Researcher: The target is a DUF4352 domain-containing protein from Thermoactinomycetaceae, possibly just one domain of it, and the binder is a 68-residue minibinder.

Target: MARTAIPVDSPTTNGILLQVDTTIDQTNGMEFTNTGREVLLVENTGTGALTVTLDYAPDRFGRDGQKSVTLQEGETKVIGPFDRDLYNQNNKVYVDFDAATGNVAVVKVLL

Starting binder: SKDFKLVIIGLTKEFEYDFTKSDKPVAFIPPDYKNEPYLLILYKKKTKEFFAQILNLKEIEEVVKKYS

Predicted complex (target, then binder):
Amino acid sequence: MARTAIPVDSPTTNGILLQVDTTIDQTNGMEFTNTGREVLLVENTGTGALTVTLDYAPDRFGRDGQKSVTLQEGETKVIGPFDRDLYNQNNKVYVDFDAATGNVAVVKVLL
Amino acid sequence: SKDFKLVIIGLTKEFEYDFTKSDKPVAFIPPDYKNEPYLLILYKKKTKEFFAQILNLKEIEEVVKKYS
């Protein structure tokens, strides 16, 4: 099944109101286009811990790993940016969640 | 000022920041950072509102002074 894309917002020099309102898709997992200048915002709206897992790209020997970040109840975190060599698969970062109770947003710095 | 959390991000090194832990402004500026755009994220915990803006280095000095 295809991963759910997280929309990528691009702030300006005048600024934007940013909504962390894309619902976590635990079932399909999520992804976002990555140029190396993006950050991920995650809000835990549940009553338990939420673990966010980002896949590293496999190295030249097919080995891979992942980064995990845990949010306790009511926490909101920003994570990133994401080195393209370390993370990119198909020009995206793949992210998975161990609960569905949360929201995400991705913010990109152009240039 | 006391109702806001502010993060200023130089986008050359991966970081993690929890908006719900600290009331003080935070800057993630590497010591050898060149003059490139920074990302400012301002978070108002009471209303869960975010404001995001691109800043240059001169503008960062003004923001830090205003919110410190």
């Amino acid at each position: 099944m295809a991963r759910t894309a997280i929309p990528v917002d691009s702030p300006t020099t005048n600024g934007i109101l940013l909504q962390v309102d894309t619902t976590i898709d635990q079932t399909n997992g999520m992804e976002f286009t990555n140029t190396g200048r993006e950050v991920l915002l995650v809000e835990n709206t549940g009553t338990g811990a939420l673990t966010v897992t980002l896949d590293y790209a496999p190295d030249r020997f097919g080995r891979d790993g992942q980064k995990s970040v845990t949010l306790q109840e009511g926490e909101t975190k920003v994570i990133g940016p994401f080195d393209r060599d370390l993370y990119n698969q198909n020009n995206k970062v793949y992210v998975d969640f161990d609960a569905a109770t949360g929201n995400v947003a991705v913010v990109k710095v152009l240039l | 000022s006391k109702d806001f959390k502010l993060v200023i991000i130089g986008l050359t090194k991966e970081f993690e920041y929890d908006f719900t832990k600290s009331d003080k402004p935070v800057a993630f500026i590497p010591p050898d950072y060149k003059n490139e755009p920074y990302l400012l994220i301002l978070y108002k915990k009471k209303t869960k509102e975010f404001f995001a803006q691109i800043l240059n280095l001169k503008e960062i000095e003004e923001v830090v002074k205003k919110y410190s």

What is the site like?

Modeller: It is mostly strands and loops. Binder residues 15 to 19 pair backbone to backbone with target T76 to G80, and binder residues 50 to 54 with target T12 to L18. Every structure and binding outcome here is computed, not measured.

Researcher: What about E14M/F15Y/F51W? E14 has a salt bridge to target K67 and a hydrogen bond to Y87. F15 rests on target V39, V78, G80 and P81, and F51 on G15 and I16.

Modeller: Predicted affinity is about the same, so the starting binder remains the working design. M14 trades the polar bonds for packing that extends to target F82, and W51 adds target L17. Y15 keeps its backbone bond but loses its packing. Gains and losses may cancel.

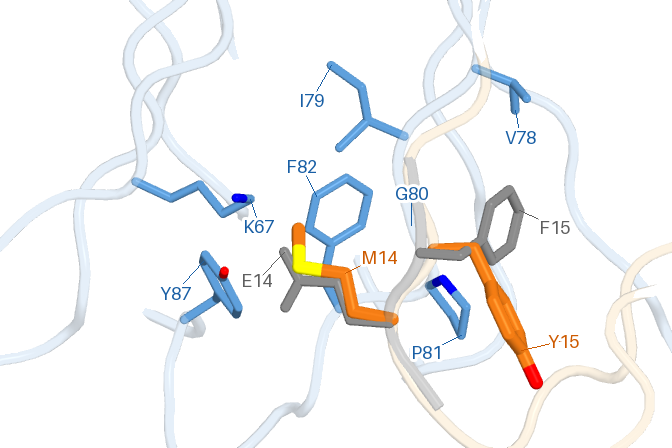
E14M and F15Y near target K67, G80, F82 and Y87, with old side chains gray, new ones orange and target residues blue. Only one of the repeated predictions is pictured each time, with dashes for its possible hydrogen bonds; a bond that most other predictions lack is treated as absent in the text.

Researcher: And K13E/F28L/Y38F? K13 grazes target G80 and P81, while the others have no steady contact.

Modeller: This variant has higher predicted affinity and becomes the working design. The contacts are essentially unchanged and don't explain why.

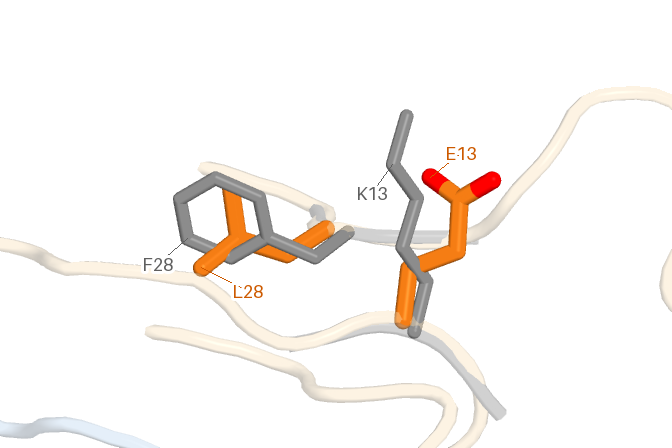
K13E and F28L, with no target residue close enough to draw.

Researcher: What does E16F/Y17K do? E16 touches target V69 and forms a salt bridge with K77, and Y17 packs against target V78 and bonds to its backbone.

Modeller: Predicted affinity is far lower, and the swaps are dropped. Neither new residue holds a steady contact, and binder E14 loses target K67. The strand pairing seems disrupted, though either swap could be responsible.

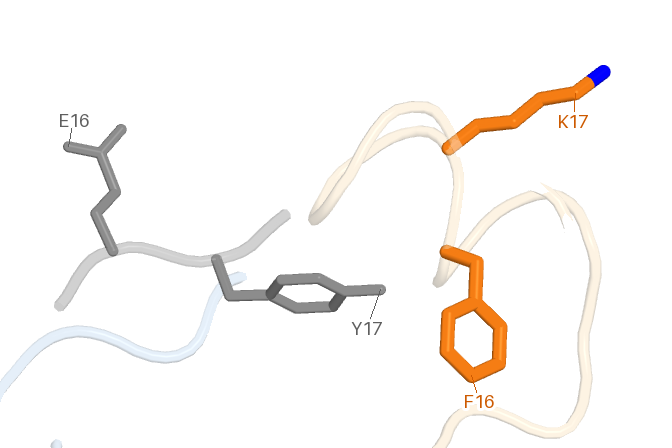
E16F and Y17K, with the old binder laid onto the new pose and no target residue close enough to draw.

Researcher: How about P30I/I60Y? Neither old residue has a steady target contact.

Modeller: Predicted affinity comes out higher, and both carry forward. I30 reaches target V109, binder D32 gains a salt bridge to target R37, and Y60 makes no steady contact. Isoleucine suits a strand better than proline and offers a hydrophobic partner for the valine, so it is the likelier contributor.

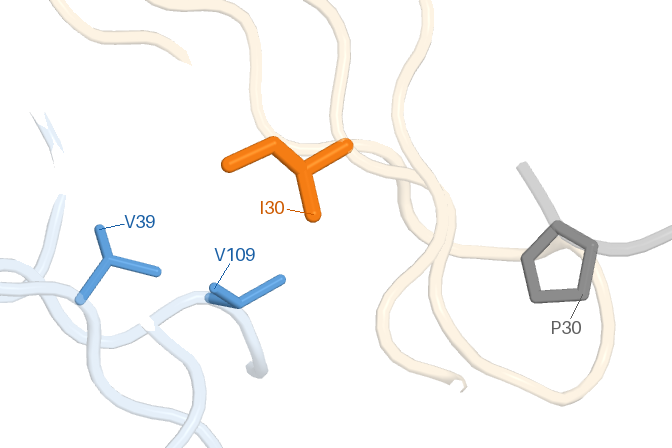
P30I near target V39 and V109, with the old binder laid onto the new pose.

Researcher: What of P37T alone? Binder P37 now lies against target L110.

Modeller: It joins the working design, with higher predicted affinity. T37 only brushes target L110, so added contact isn't the explanation. Threonine favors strands and restores the backbone NH that proline lacks, which may steady the binder.

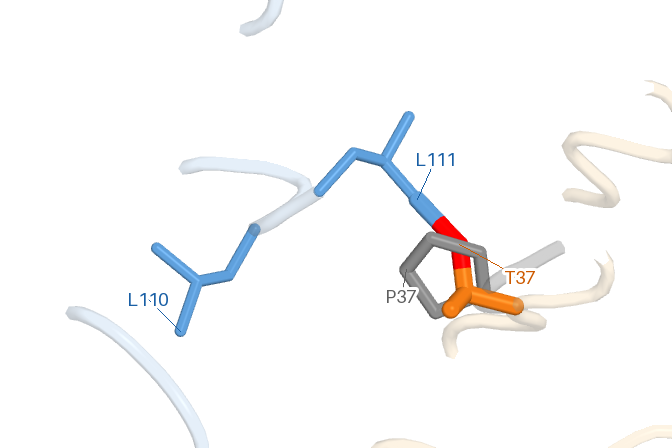
P37T beside target L110 and L111.

Researcher: Take F15M/Y17W/D32I/T37L. F15 and Y17 sit along the target strand around V78, D32 pairs with target R37, and T37 brushes target L110.

Modeller: The variant is set aside, as predicted affinity is much lower. I32 and L37 both reach target V109, and W17 keeps the old contacts. However, M15 loses target V39 and P81, and the salt bridges to target R37 and K67 go. The extra hydrophobic contact apparently can't compensate, but no single swap can be blamed.

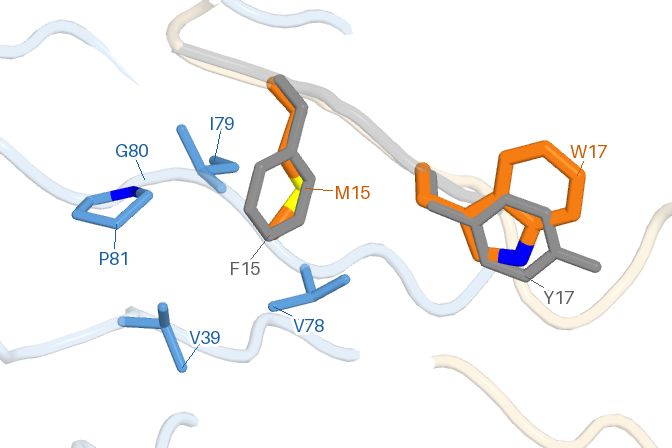
F15M and Y17W near target V39, V78, G80 and P81.

Researcher: And F4W/K34E, where neither old residue steadily touches the target?

Modeller: Predicted affinity is higher, so both stay. E34 forms a salt bridge with target R37, while W4 has no steady contact. Replacing a positive charge with a negative one near an arginine plausibly helps, although the swaps aren't separated.

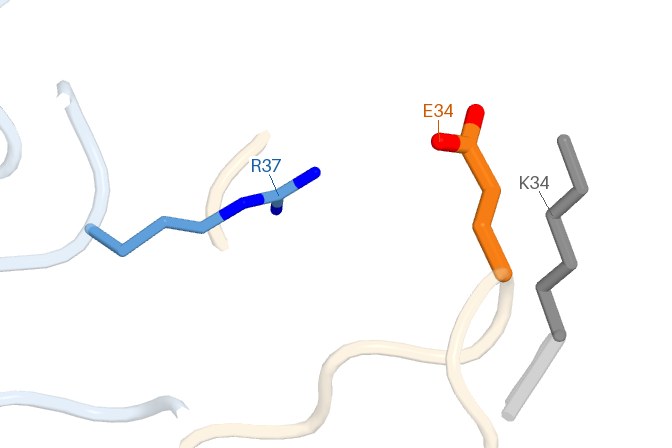
K34E beside target R37.

Researcher: What happens with E14I/D32A? E14 bonds to target K67 and Y87, and D32 pairs with target R37 and touches L110.

Modeller: That gives lower predicted affinity and isn't kept. I14 only skims the target, A32 retains just target L110, and binder F15 shifts away from target V39, V78 and P81. Losing the charge pairs and displacing that ring probably both cost something.

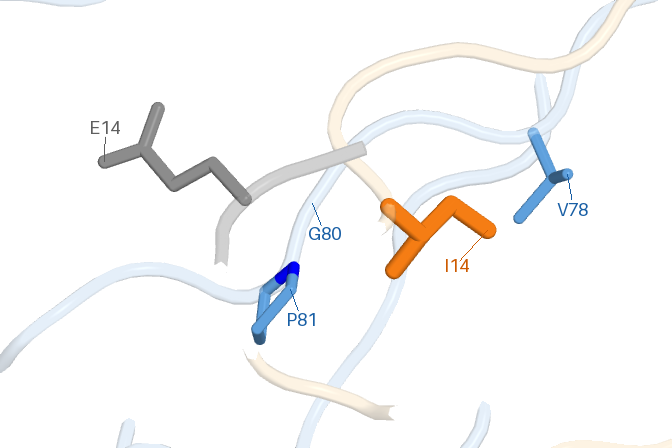
E14I near target V78, G80 and P81, with the old binder laid onto the new pose.

Researcher: What about Y33F, at a loop position with no steady target contact?

Modeller: Predicted affinity hardly moves, and Y33 stays. F33 makes no steady contact either, so the hydroxyl seems to matter little.

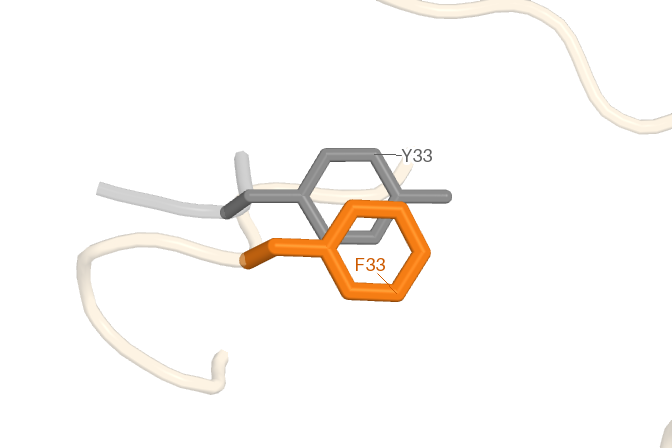
Y33F, with no target residue close enough to draw.

Researcher: How does E14D/I54V fare? E14 still reaches target K67 and Y87. I54 touches target P11 and L111 and bonds to the backbone of T12.

Modeller: Predicted affinity is lower, leaving the working design as it is. V54 preserves those contacts. D14 keeps the salt bridge but loses target Y87, and neighboring binder residues lose some packing. Aspartate may be too short, since the longer methionine was tolerated without any charge.

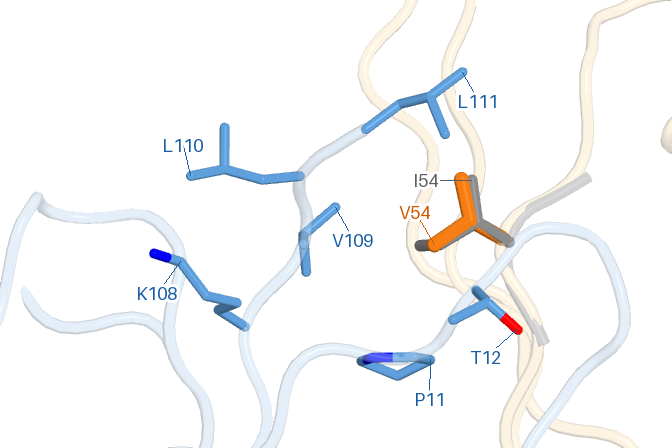
I54V near target P11, T12 and L111.

Researcher: And E13F? E13 only grazes target G80 and P81.

Modeller: There is no real change in predicted affinity, so it isn't adopted. F13 grazes the same residues, suggesting that this position asks little of its side chain.

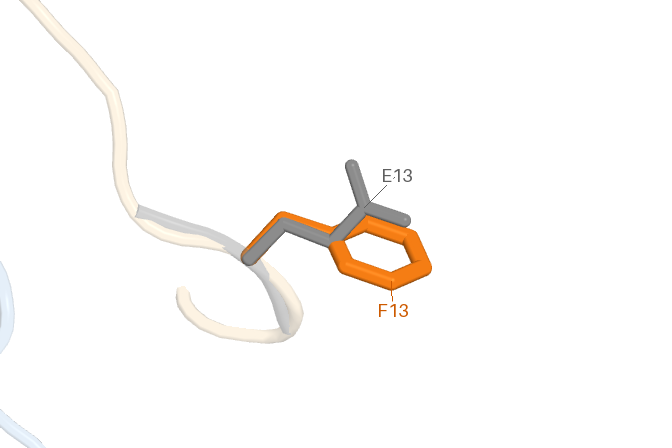
E13F, with no target residue close enough to draw.

Researcher: What does G10P/L28F do? G10 has no steady contact, and L28 just brushes target V78.

Modeller: Predicted affinity stays about level, and neither is kept. P10 makes no steady contact. F28 settles against target V78, but binder F15 and F19 lose some packing, perhaps offsetting that.

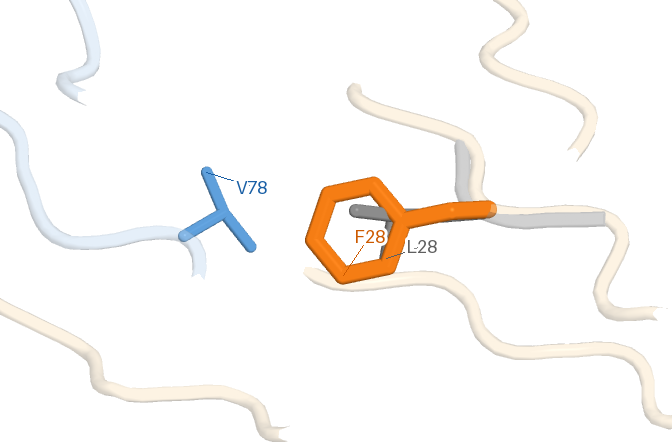
L28F beside target V78.

Researcher: Consider E14Y/F15Y. E14 holds target K67 and Y87, and F15 covers target V39, V78, G80 and P81.

Modeller: The working design stands, because predicted affinity is similar. Y14 lies against target K67, I79, G80 and F82, while Y15 again keeps only its backbone bond. As with methionine, a large side chain at binder position 14 may make up in packing for the lost bonds.

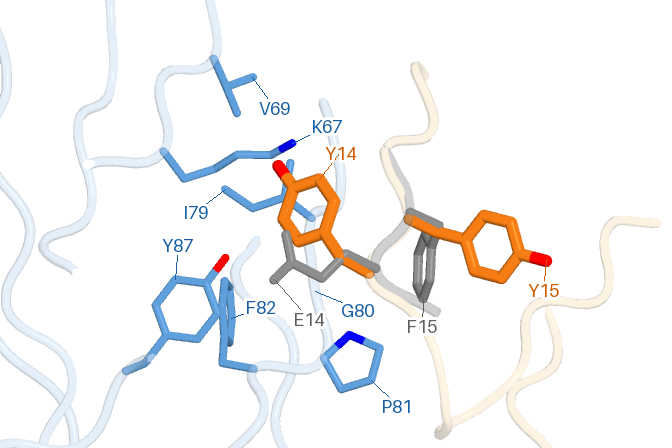
E14Y and F15Y near target K67, I79, G80 and F82.

Researcher: How about K2S/I9Y/E13Y/P31A? E13 grazes target G80 and P81, and the rest have no steady contact.

Modeller: Higher predicted affinity makes this the working design. None of the new residues gains a contact. Elsewhere, binder L11 reaches target R37 and binder I54 regains packing with target T12, while other contacts fade. The effect may be indirect, and its source is unclear.

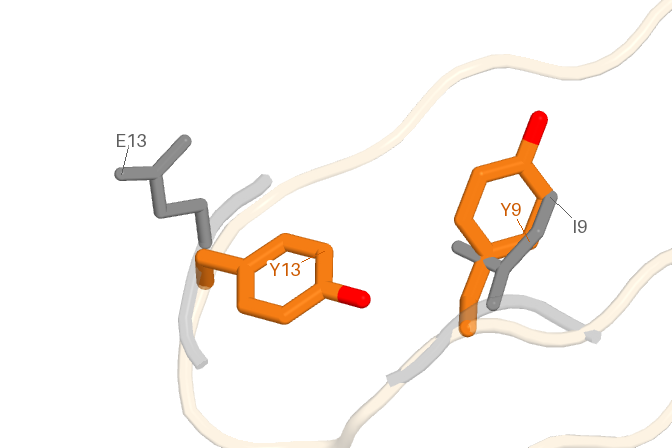
E13Y and I9Y, with no target residue close enough to draw.

Researcher: What about Y17D/K21I? Y17 bonds to the backbone of target V78, and K21 brushes target E75.

Modeller: Predicted affinity is far lower, so neither carries forward. Binder F19 now bonds to target V78 and I21 to target T76, leaving D17 with hardly any contact. The strand has apparently slipped by two residues, and binder E14 and E16 lose their hold on the target lysines. Aspartate's poor fit for strands and the new hydrophobic I21 could both encourage that.

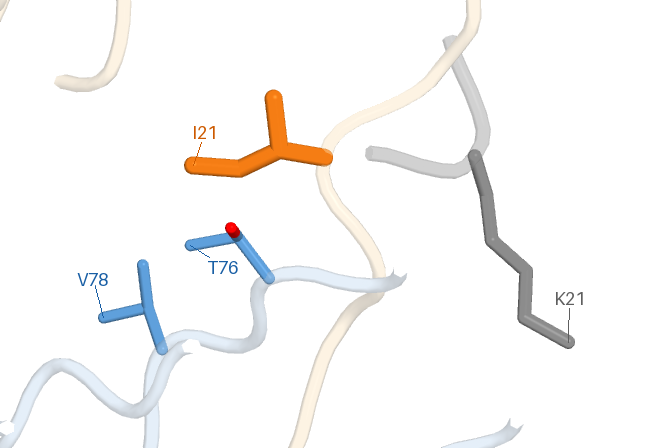
K21I near target T76 and V78, with the old binder laid onto the new pose.

Researcher: And L28F/I30P? L28 brushes target V78, while I30 rests on target V39 and V109.

Modeller: This variant is discarded, with much lower predicted affinity. F28 meets target V78, but P30 has no steady contact. Since L28F was tolerated alongside G10P, the proline at 30 is the likelier cause, removing hydrophobic packing and perhaps distorting its strand.

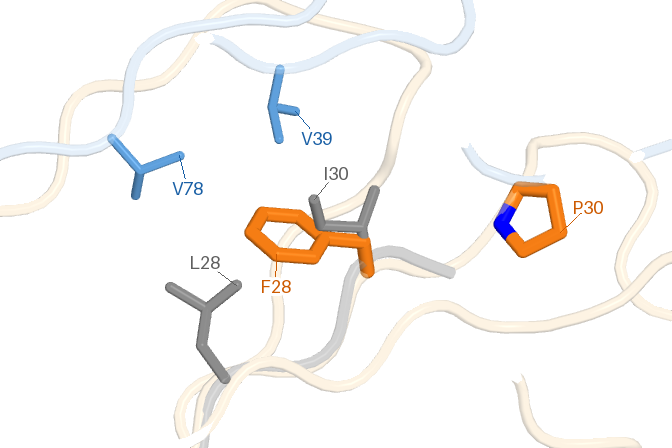
I30P and L28F near target V39 and V78, with the old binder laid onto the new pose.

Researcher: Which design is best overall?

Modeller: The working design, which carries K2S/F4W/I9Y/K13Y/F28L/P30I/P31A/K34E/P37T/Y38F/I60Y relative to the start. Its predicted affinity is far higher, and its interface is modelled with confidence.

Final binder: SSDWKLVIYGLTYEFEYDFTKSDKPVALIIADYENETFLLILYKKKTKEFFAQILNLKEYEEVVKKYS

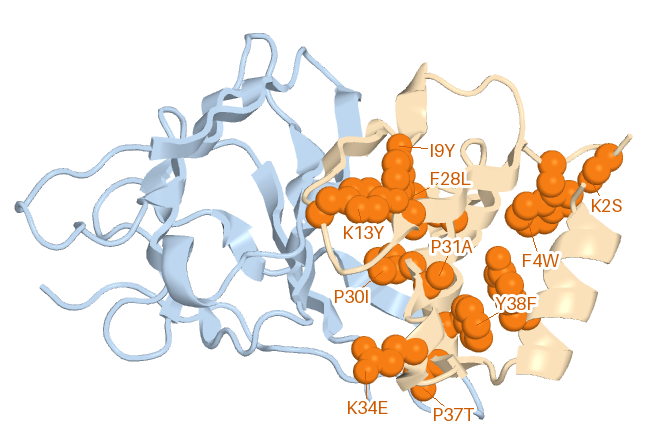
The whole final complex, with the target pale blue, the binder pale orange and side chains that differ from the start as orange spheres.

Researcher: So what does this target want from a binder?

Modeller: The predictions favor keeping both backbone pairings: binder F15, Y17 and F19 with target G80, V78 and T76, and binder F50, A52 and I54 with target L18, I16 and T12. Hydrophobic side chains at binder positions 11, 15, 30 and 39 cover the patch around target V39, P81 and V109, and binder F50 lies over target L18, V20 and L41.

Acidic residues at binder positions 14, 16 and 32 complement target K67, K77 and R37. Position 14 seems to need reach, since glutamate, methionine and tyrosine are tolerated while variants with aspartate or isoleucine fare worse.

The predictions disfavor proline at binder strand positions 30 and 37, and anything that shifts the strand pairing. Every variant replacing binder Y17 has far lower predicted affinity, though always with other swaps present, so keeping it is the cautious choice.